Interviewer: The target is RNA pyrophosphohydrolase from Gammaproteobacteria.

Target sequence: MIDKDGYRANVAIVLLNSRNRLFWGQRKNRTSWQFPQGGVNPNETPLQAMYRELYEEVGLRPHDVEVVASTRDWFIYDIPESLVRKNSPCCIGQKQKWFLLKLKTSENNIDLEANATPEFDNWRWVSYWYPINHVVYFKQEVYKKALTYFKDYIER

Starting minibinder: QGITLADLMKDFEDLQKELEEVLKNGVPEDASNGSASDPEEALKEIEAQRKYLIKGLKEQMASTKKMMAELQ

Predicted complex (target, then binder):
Amino acid sequence: MIDKDGYRANVAIVLLNSRNRLFWGQRKNRTSWQFPQGGVNPNETPLQAMYRELYEEVGLRPHDVEVVASTRDWFIYDIPESLVRKNSPCCIGQKQKWFLLKLKTSENNIDLEANATPEFDNWRWVSYWYPINHVVYFKQEVYKKALTYFKDYIER
Amino acid sequence: QGITLADLMKDFEDLQKELEEVLKNGVPEDASNGSASDPEEALKEIEAQRKYLIKGLKEQMASTKKMMAELQ
């Protein structure tokens, strides 16, 4: 799970609707909002992890979405030292593969309770650049990098 | 290279257009997301959804405008 440099493998999802707005989820029992994301299990590819997290956190299946783009390289962010000591002193951050998806079915198929332990308890559509300044501060640069990379894959 | 003023202006304009549509016409799509059988309860859900959508659109427009100001 954690590589030799101290980074945990992870996937992140940018989910577009027909208006090119982004799925924006409120973490269960938190005030913080984020994109769907999760760790890559030992026997998974990043793509397999992405589809698993899509179902677990958003309730959508592979046929509900189109994969528009994904990143080749890992996008890396560090976790602040104060938070590292609380969670895991051996993990210094995450490395992420990012996926751009487009919703192909009704948004009524979104189901935050598909998993017994939901990650989100609220969601909404937000404008494309909104998340960069509204995600937790230590993710803002990786969000900016991912959204800037994906902007050229979106029909204008 | 980063976010351009044109990128932010497009977001702002799209949000502004949607807000104008909601204020003029109400929730534009499937307002029947709720499955309420009581007509009065259904109207309350539609109005709550409308208020939430308007608040969200205004918040996002303000955020986008702030980003445009910081870019200039």

Designer: All structures and binding effects here are computed predictions, not experimental measurements.

Interviewer: What does Leu8Ile/Leu15Ala/Tyr52Leu/Glu59Leu do to the binder?

Designer: In helix 1, Leu8 rests on target Trp129 and Leu15 on target Ser127. In helix 2, Tyr52 contacts target Arg124, while Glu59 salt-bridges that arginine and hydrogen-bonds target Tyr130. Predicted affinity falls sharply. No reliable pose emerges, and no single change can be blamed.

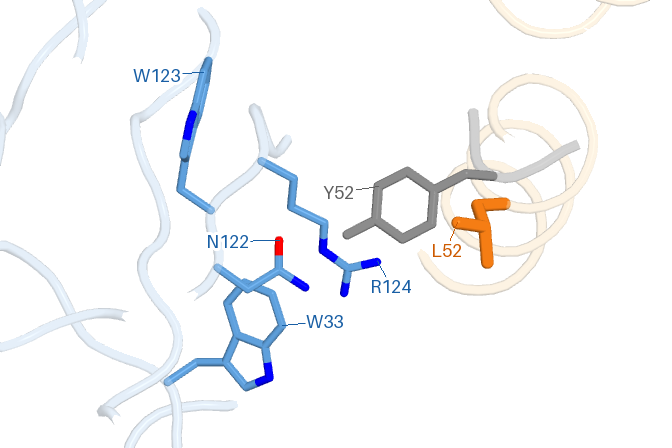
Tyr52Leu is overlaid on the starting pose near target Arg124, with the old side chain gray, the new orange and target residues blue. Only one of the repeated predictions is pictured each time, with dashes for its possible hydrogen bonds; the discussion ignores those that don't recur across predictions.

Interviewer: And Asp7Phe/Asp11Glu/Leu15Glu/Gln60Asn?

Designer: Leu15's helix 1 neighbors Asp7 and Asp11 both touch target Trp129. Asp7 salt-bridges target Lys151, and Asp11 hydrogen-bonds the target backbone at Tyr128 and Trp129, as helix 2's Gln60 does at Ser127. Predicted affinity falls steeply. The salt bridge and the bond to Trp129 disappear, Glu15 bonds to target Ser127, and Asn60 shifts to target Arg124 and Trp125. This rearranged network probably fits less well.

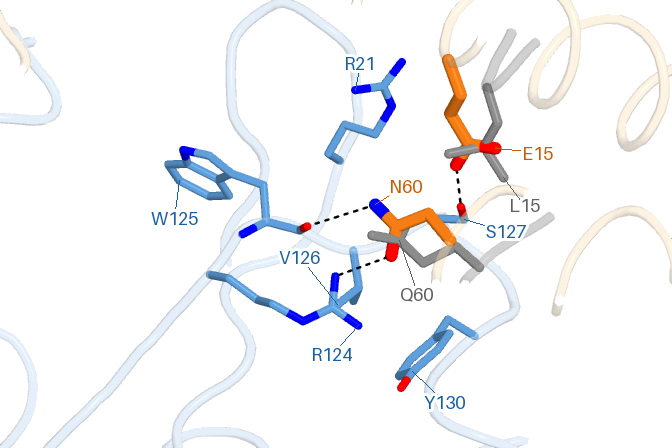
Gln60Asn/Leu15Glu is shown with target Arg124, Trp125 and Ser127.

Interviewer: What about Leu15Met/Glu21Gln/Glu59Lys/Ser63Gly?

Designer: Besides the Leu15 and Glu59 contacts, this alters Ser63, which lies against target Tyr130, and Glu21, which has no steady partner. The fall in predicted affinity is large, leaving no dependable pose. Lys59 may repel target Arg124, and glycine may loosen helix 2.

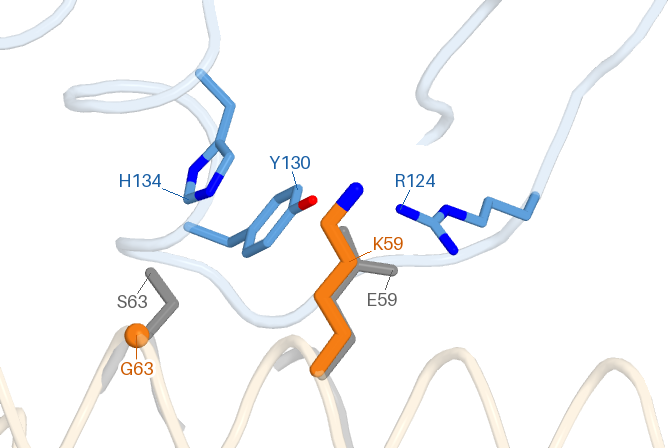
Glu59Lys/Ser63Gly is overlaid on the starting pose beside target Arg124 and Tyr130.

Interviewer: How does Gln16Leu/Lys24Glu/Ala31Pro/Glu40Asp fare?

Designer: These positions span both helices and the connecting loop, and none steadily contacts the target. Predicted affinity falls sharply, and the binder's placement becomes uncertain. The contacts don't explain this; the binder's own fold might suffer.

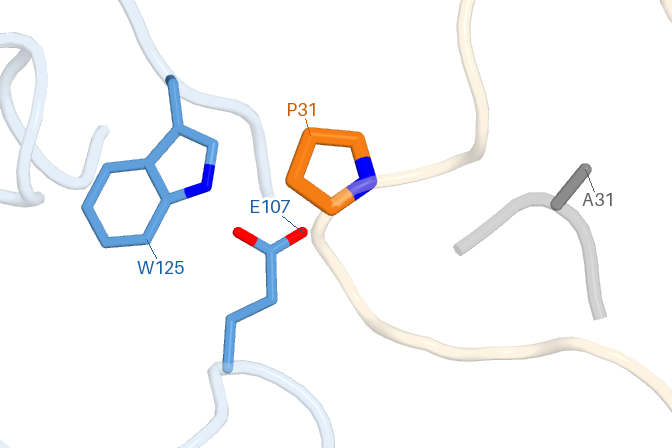
Ala31Pro is overlaid on the starting pose near target Glu107 and Trp125.

Interviewer: And Leu8Arg alone?

Designer: Leu8 sits against target Trp129. Predicted affinity falls a long way, with no convincing pose. That tryptophan probably needs a nonpolar partner here, since burying a charge is costly.

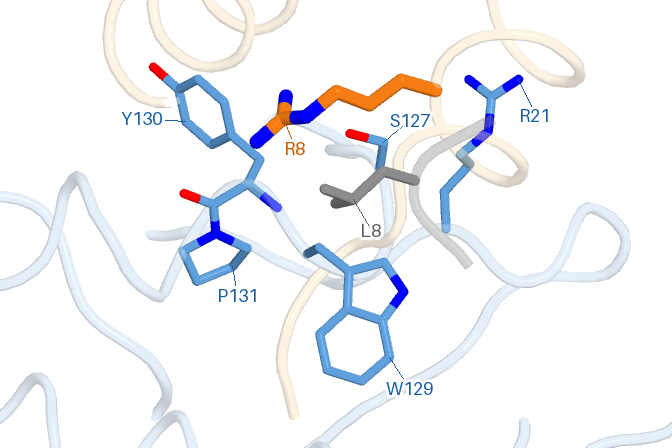
Leu8Arg is overlaid on the starting pose beside target Trp129.

Interviewer: What happens with Tyr52Asn/Glu59Tyr?

Designer: Both original residues engage target Arg124. Predicted affinity falls. Asn52 makes no lasting contact, Tyr59 only leans on target Tyr130, and binder Glu18 loses its salt bridge to target Arg19. Releasing Arg124 is a plausible cause.

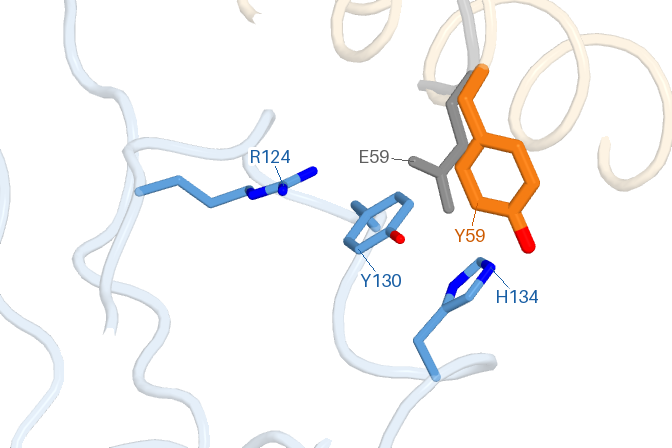
Glu59Tyr is shown with target Arg124 and Tyr130.

Interviewer: And Asp11Glu by itself?

Designer: Asp11 touches target Ser127 and Trp129 and bonds to the Tyr128 and Trp129 backbone. Predicted affinity rises, so this becomes the parent, the design that further changes build on. Glu11 keeps those contacts and adds a hydrogen bond to Ser127, probably through its longer reach, although Glu18 lets go of target Arg19.

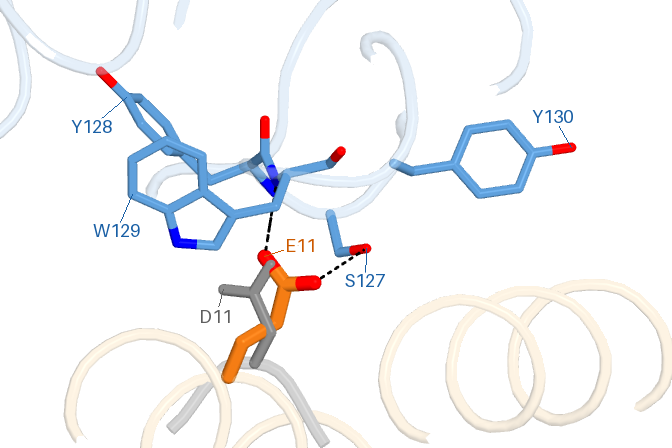
Asp11Glu is shown with target Ser127, Tyr128 and Trp129.

Interviewer: What about Ala6Gln/Lys10Tyr/Glu18Tyr/Tyr52Trp?

Designer: Ala6 has no steady partner, Lys10 touches target Arg156, Glu18 salt-bridges target Arg21, and Tyr52 now grazes target Arg124. Predicted affinity falls heavily, without a reliable pose. Losing the charge pair or adding bulky rings could be responsible.

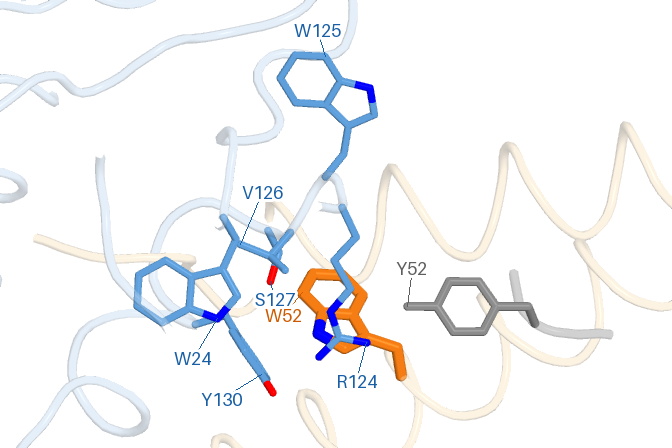
Tyr52Trp is overlaid on the parent's pose near target Arg124.

Interviewer: And Met67Val/Glu70Gln?

Designer: Near the end of helix 2, Met67 lies on target Trp129 and Glu70 brushes target Asn133. There is a large fall in predicted affinity. Val67 only skims Asn133, Gln70 makes no lasting contact, and binder Ile3 and Asp7 stop packing against target Lys144 and Trp129, respectively. Valine may be too short to reach the tryptophan.

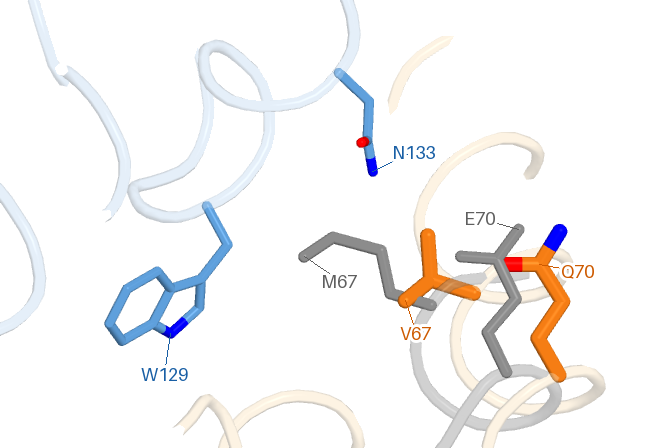
Met67Val/Glu70Gln is shown with target Trp129 and Asn133.

Interviewer: How about Ala6Glu/Thr64Ile?

Designer: Ala6 is free of the target, and helix 2's Thr64 just reaches target Ser127. Predicted affinity falls sharply. Glu6 finds no partner, while Ile64 meets target Trp129 and binder Asp7 leaves it. The added bulk might disturb the packing around that ring.

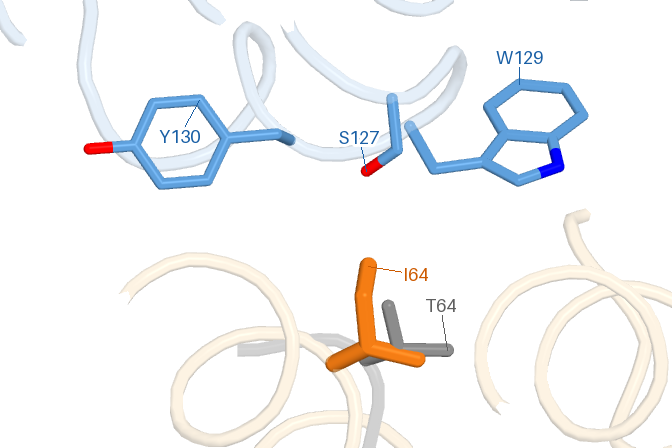
Thr64Ile is shown with target Ser127 and Trp129.

Interviewer: What does Glu11Asp/Glu41Ala/Gln60Glu/Ser63Glu do?

Designer: Glu11 and Gln60 bond to the target backbone from Ser127 to Trp129, Ser63 touches target Tyr130, and Glu41 has no stable contact. Predicted affinity falls far below the parent's, with no trustworthy pose. Glu11Asp undoes the earlier gain, and Glu60, unlike glutamine, cannot normally donate a hydrogen bond, which may add to the loss.

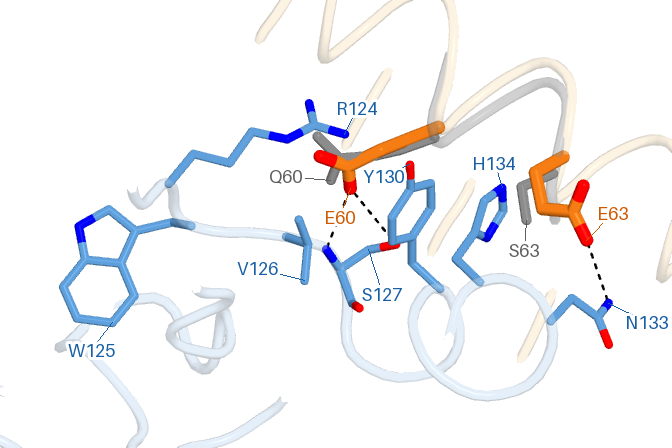
Gln60Glu/Ser63Glu is shown with target Val126, Ser127 and Tyr130.

Interviewer: And Asp7Leu?

Designer: Asp7 lies against target Trp129 and pairs with target Lys151. Predicted affinity falls. Leu7 only brushes both, and Glu11 loses its bond to target Ser127. The negative charge seems useful here, consistent with the earlier variant containing Phe7.

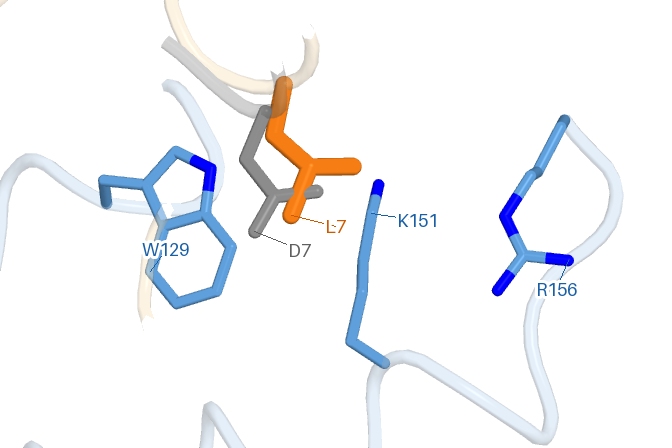
Asp7Leu is shown with target Trp129 and Lys151.

Interviewer: What about Ala31Gln?

Designer: This loop alanine has no steady target contact. Predicted affinity stays about level, so the parent stands. Gln31 grazes target Arg19 and Glu107, and binder Glu18 regains its Arg19 salt bridge, apparently to little effect.

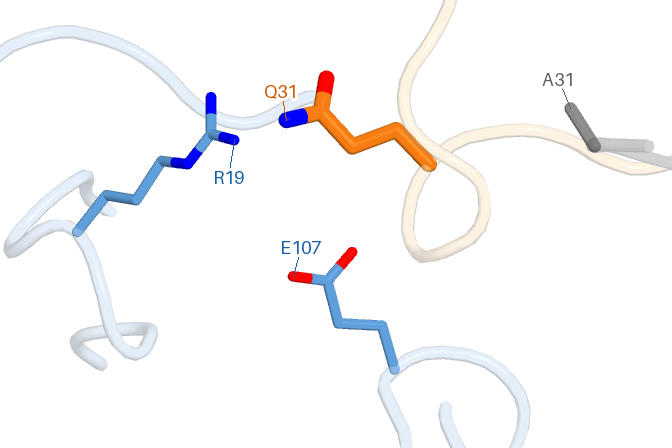
Ala31Gln is shown near target Arg19 and Glu107, with the parent overlaid on the new pose.

Interviewer: And Ile3Pro/Asn33Arg?

Designer: Ile3, just before helix 1, touches target Trp129 and Lys144, while Asn33 in the connecting loop lacks a partner. Predicted affinity rises, and both changes enter the parent. Pro3 nestles against target Trp129 and Ile132, and Arg33 skims target Asn108. Binder Gln1 and Met67 reach target Lys145 and Ile132, respectively, and Gly2's backbone bonds to target Thr148. Rigid proline may settle the N-terminus, though neither change is tested alone.

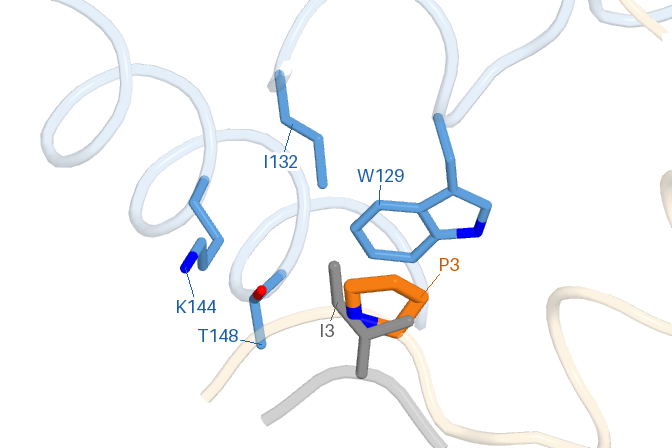
Ile3Pro is shown with target Trp129, Ile132, Lys144 and Thr148.

Interviewer: How does Glu20Val fare?

Designer: Glu20, in helix 1, makes no lasting target contact. Predicted affinity is essentially unchanged, and the change isn't kept. Valine finds no partner either. Binder Gln1 leaves target Lys145, suggesting that contact matters little.

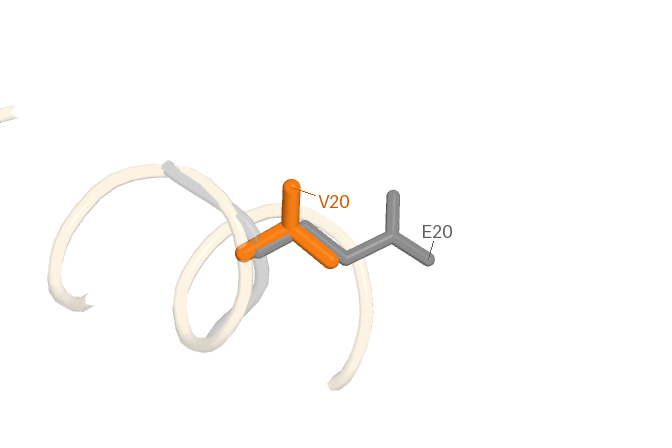
Glu20Val is shown with no target residue close enough to draw.

Interviewer: What about Pro3Asp/Glu11Gln/Asp30Asn/Glu59Arg?

Designer: Pro3 and Glu11 both engage target Trp129, loop residue Asp30 grazes target Glu107, and Glu59 pairs with target Arg124. Predicted affinity falls steeply, and no clear pose remains. Plausible causes include putting a charge against the nonpolar patch and setting arginine opposite arginine.

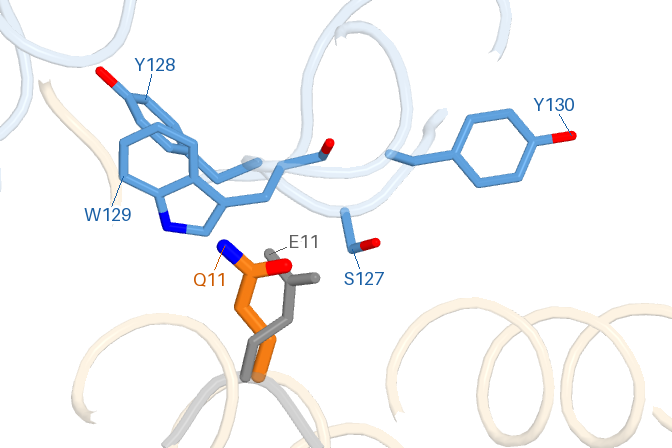
Glu11Gln is overlaid on the parent's pose beside target Ser127, Tyr128 and Trp129.

Interviewer: And Met9Glu/Ser32Gln/Leu43Lys/Gly56Ser?

Designer: Gly56, in helix 2, lightly touches target Arg124; the others have no steady partners. Predicted affinity rises, and all four changes are kept. Ser56 hydrogen-bonds Arg124, binder Glu59 regains its bond to target Tyr130, and Gln32 brushes target Asn108. Glu9 and Lys43 stay off the target. The fuller polar network may help, but no change is isolated.

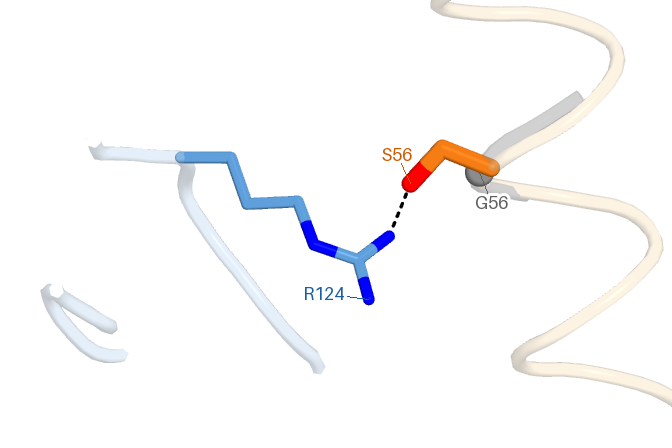
Gly56Ser is shown with target Arg124.

Interviewer: Which design comes out best overall?

Designer: The one carrying Ile3Pro/Met9Glu/Asp11Glu/Ser32Gln/Asn33Arg/Leu43Lys/Gly56Ser. Its predicted affinity is far above the start's. In its confidently modelled interface, Arg33 now salt-bridges target Glu107 and rests on target Trp123.

Final sequence: QGPTLADLEKEFEDLQKELEEVLKNGVPEDAQRGSASDPEEAKKEIEAQRKYLIKSLKEQMASTKKMMAELQ

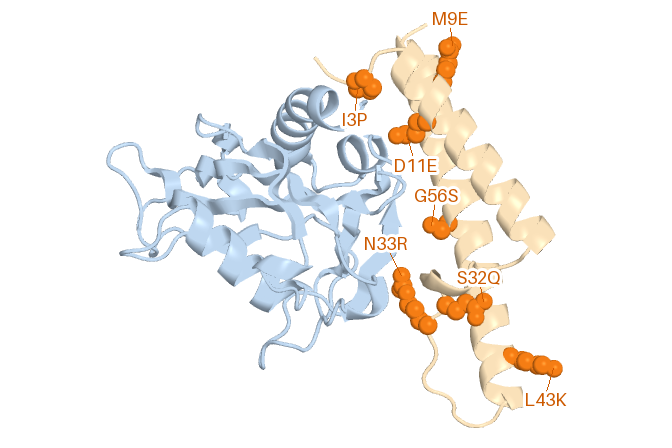
The final complex shows the target in pale blue and the binder in pale orange, with changed side chains as orange spheres.

Interviewer: So what does this target want from a binder?

Designer: The predictions favor nonpolar side chains around target Trp129 and Ile132, supplied by binder Pro3, Leu8 and Met67. They also favor hydrogen bonds to the target loop from Ser127 to Trp129, using Gln60 and glutamate rather than aspartate at binder position 11. Binder Leu15 and a small Ser63 sit alongside, though neither is tested alone.

Around this center, opposite charges pair up: binder Asp7, Glu18 and Glu59 meet target Lys151, Arg21 and Arg124, respectively, and binder Arg33 meets target Glu107. Binder Ser56 offers Arg124 a hydroxyl.

The predictions disfavor arginine at binder position 8 and leucine in place of Asp7. Less certainly, because the changes come in groups, they argue against removing Glu59's negative charge, shortening Met67 or adding bulk at position 64.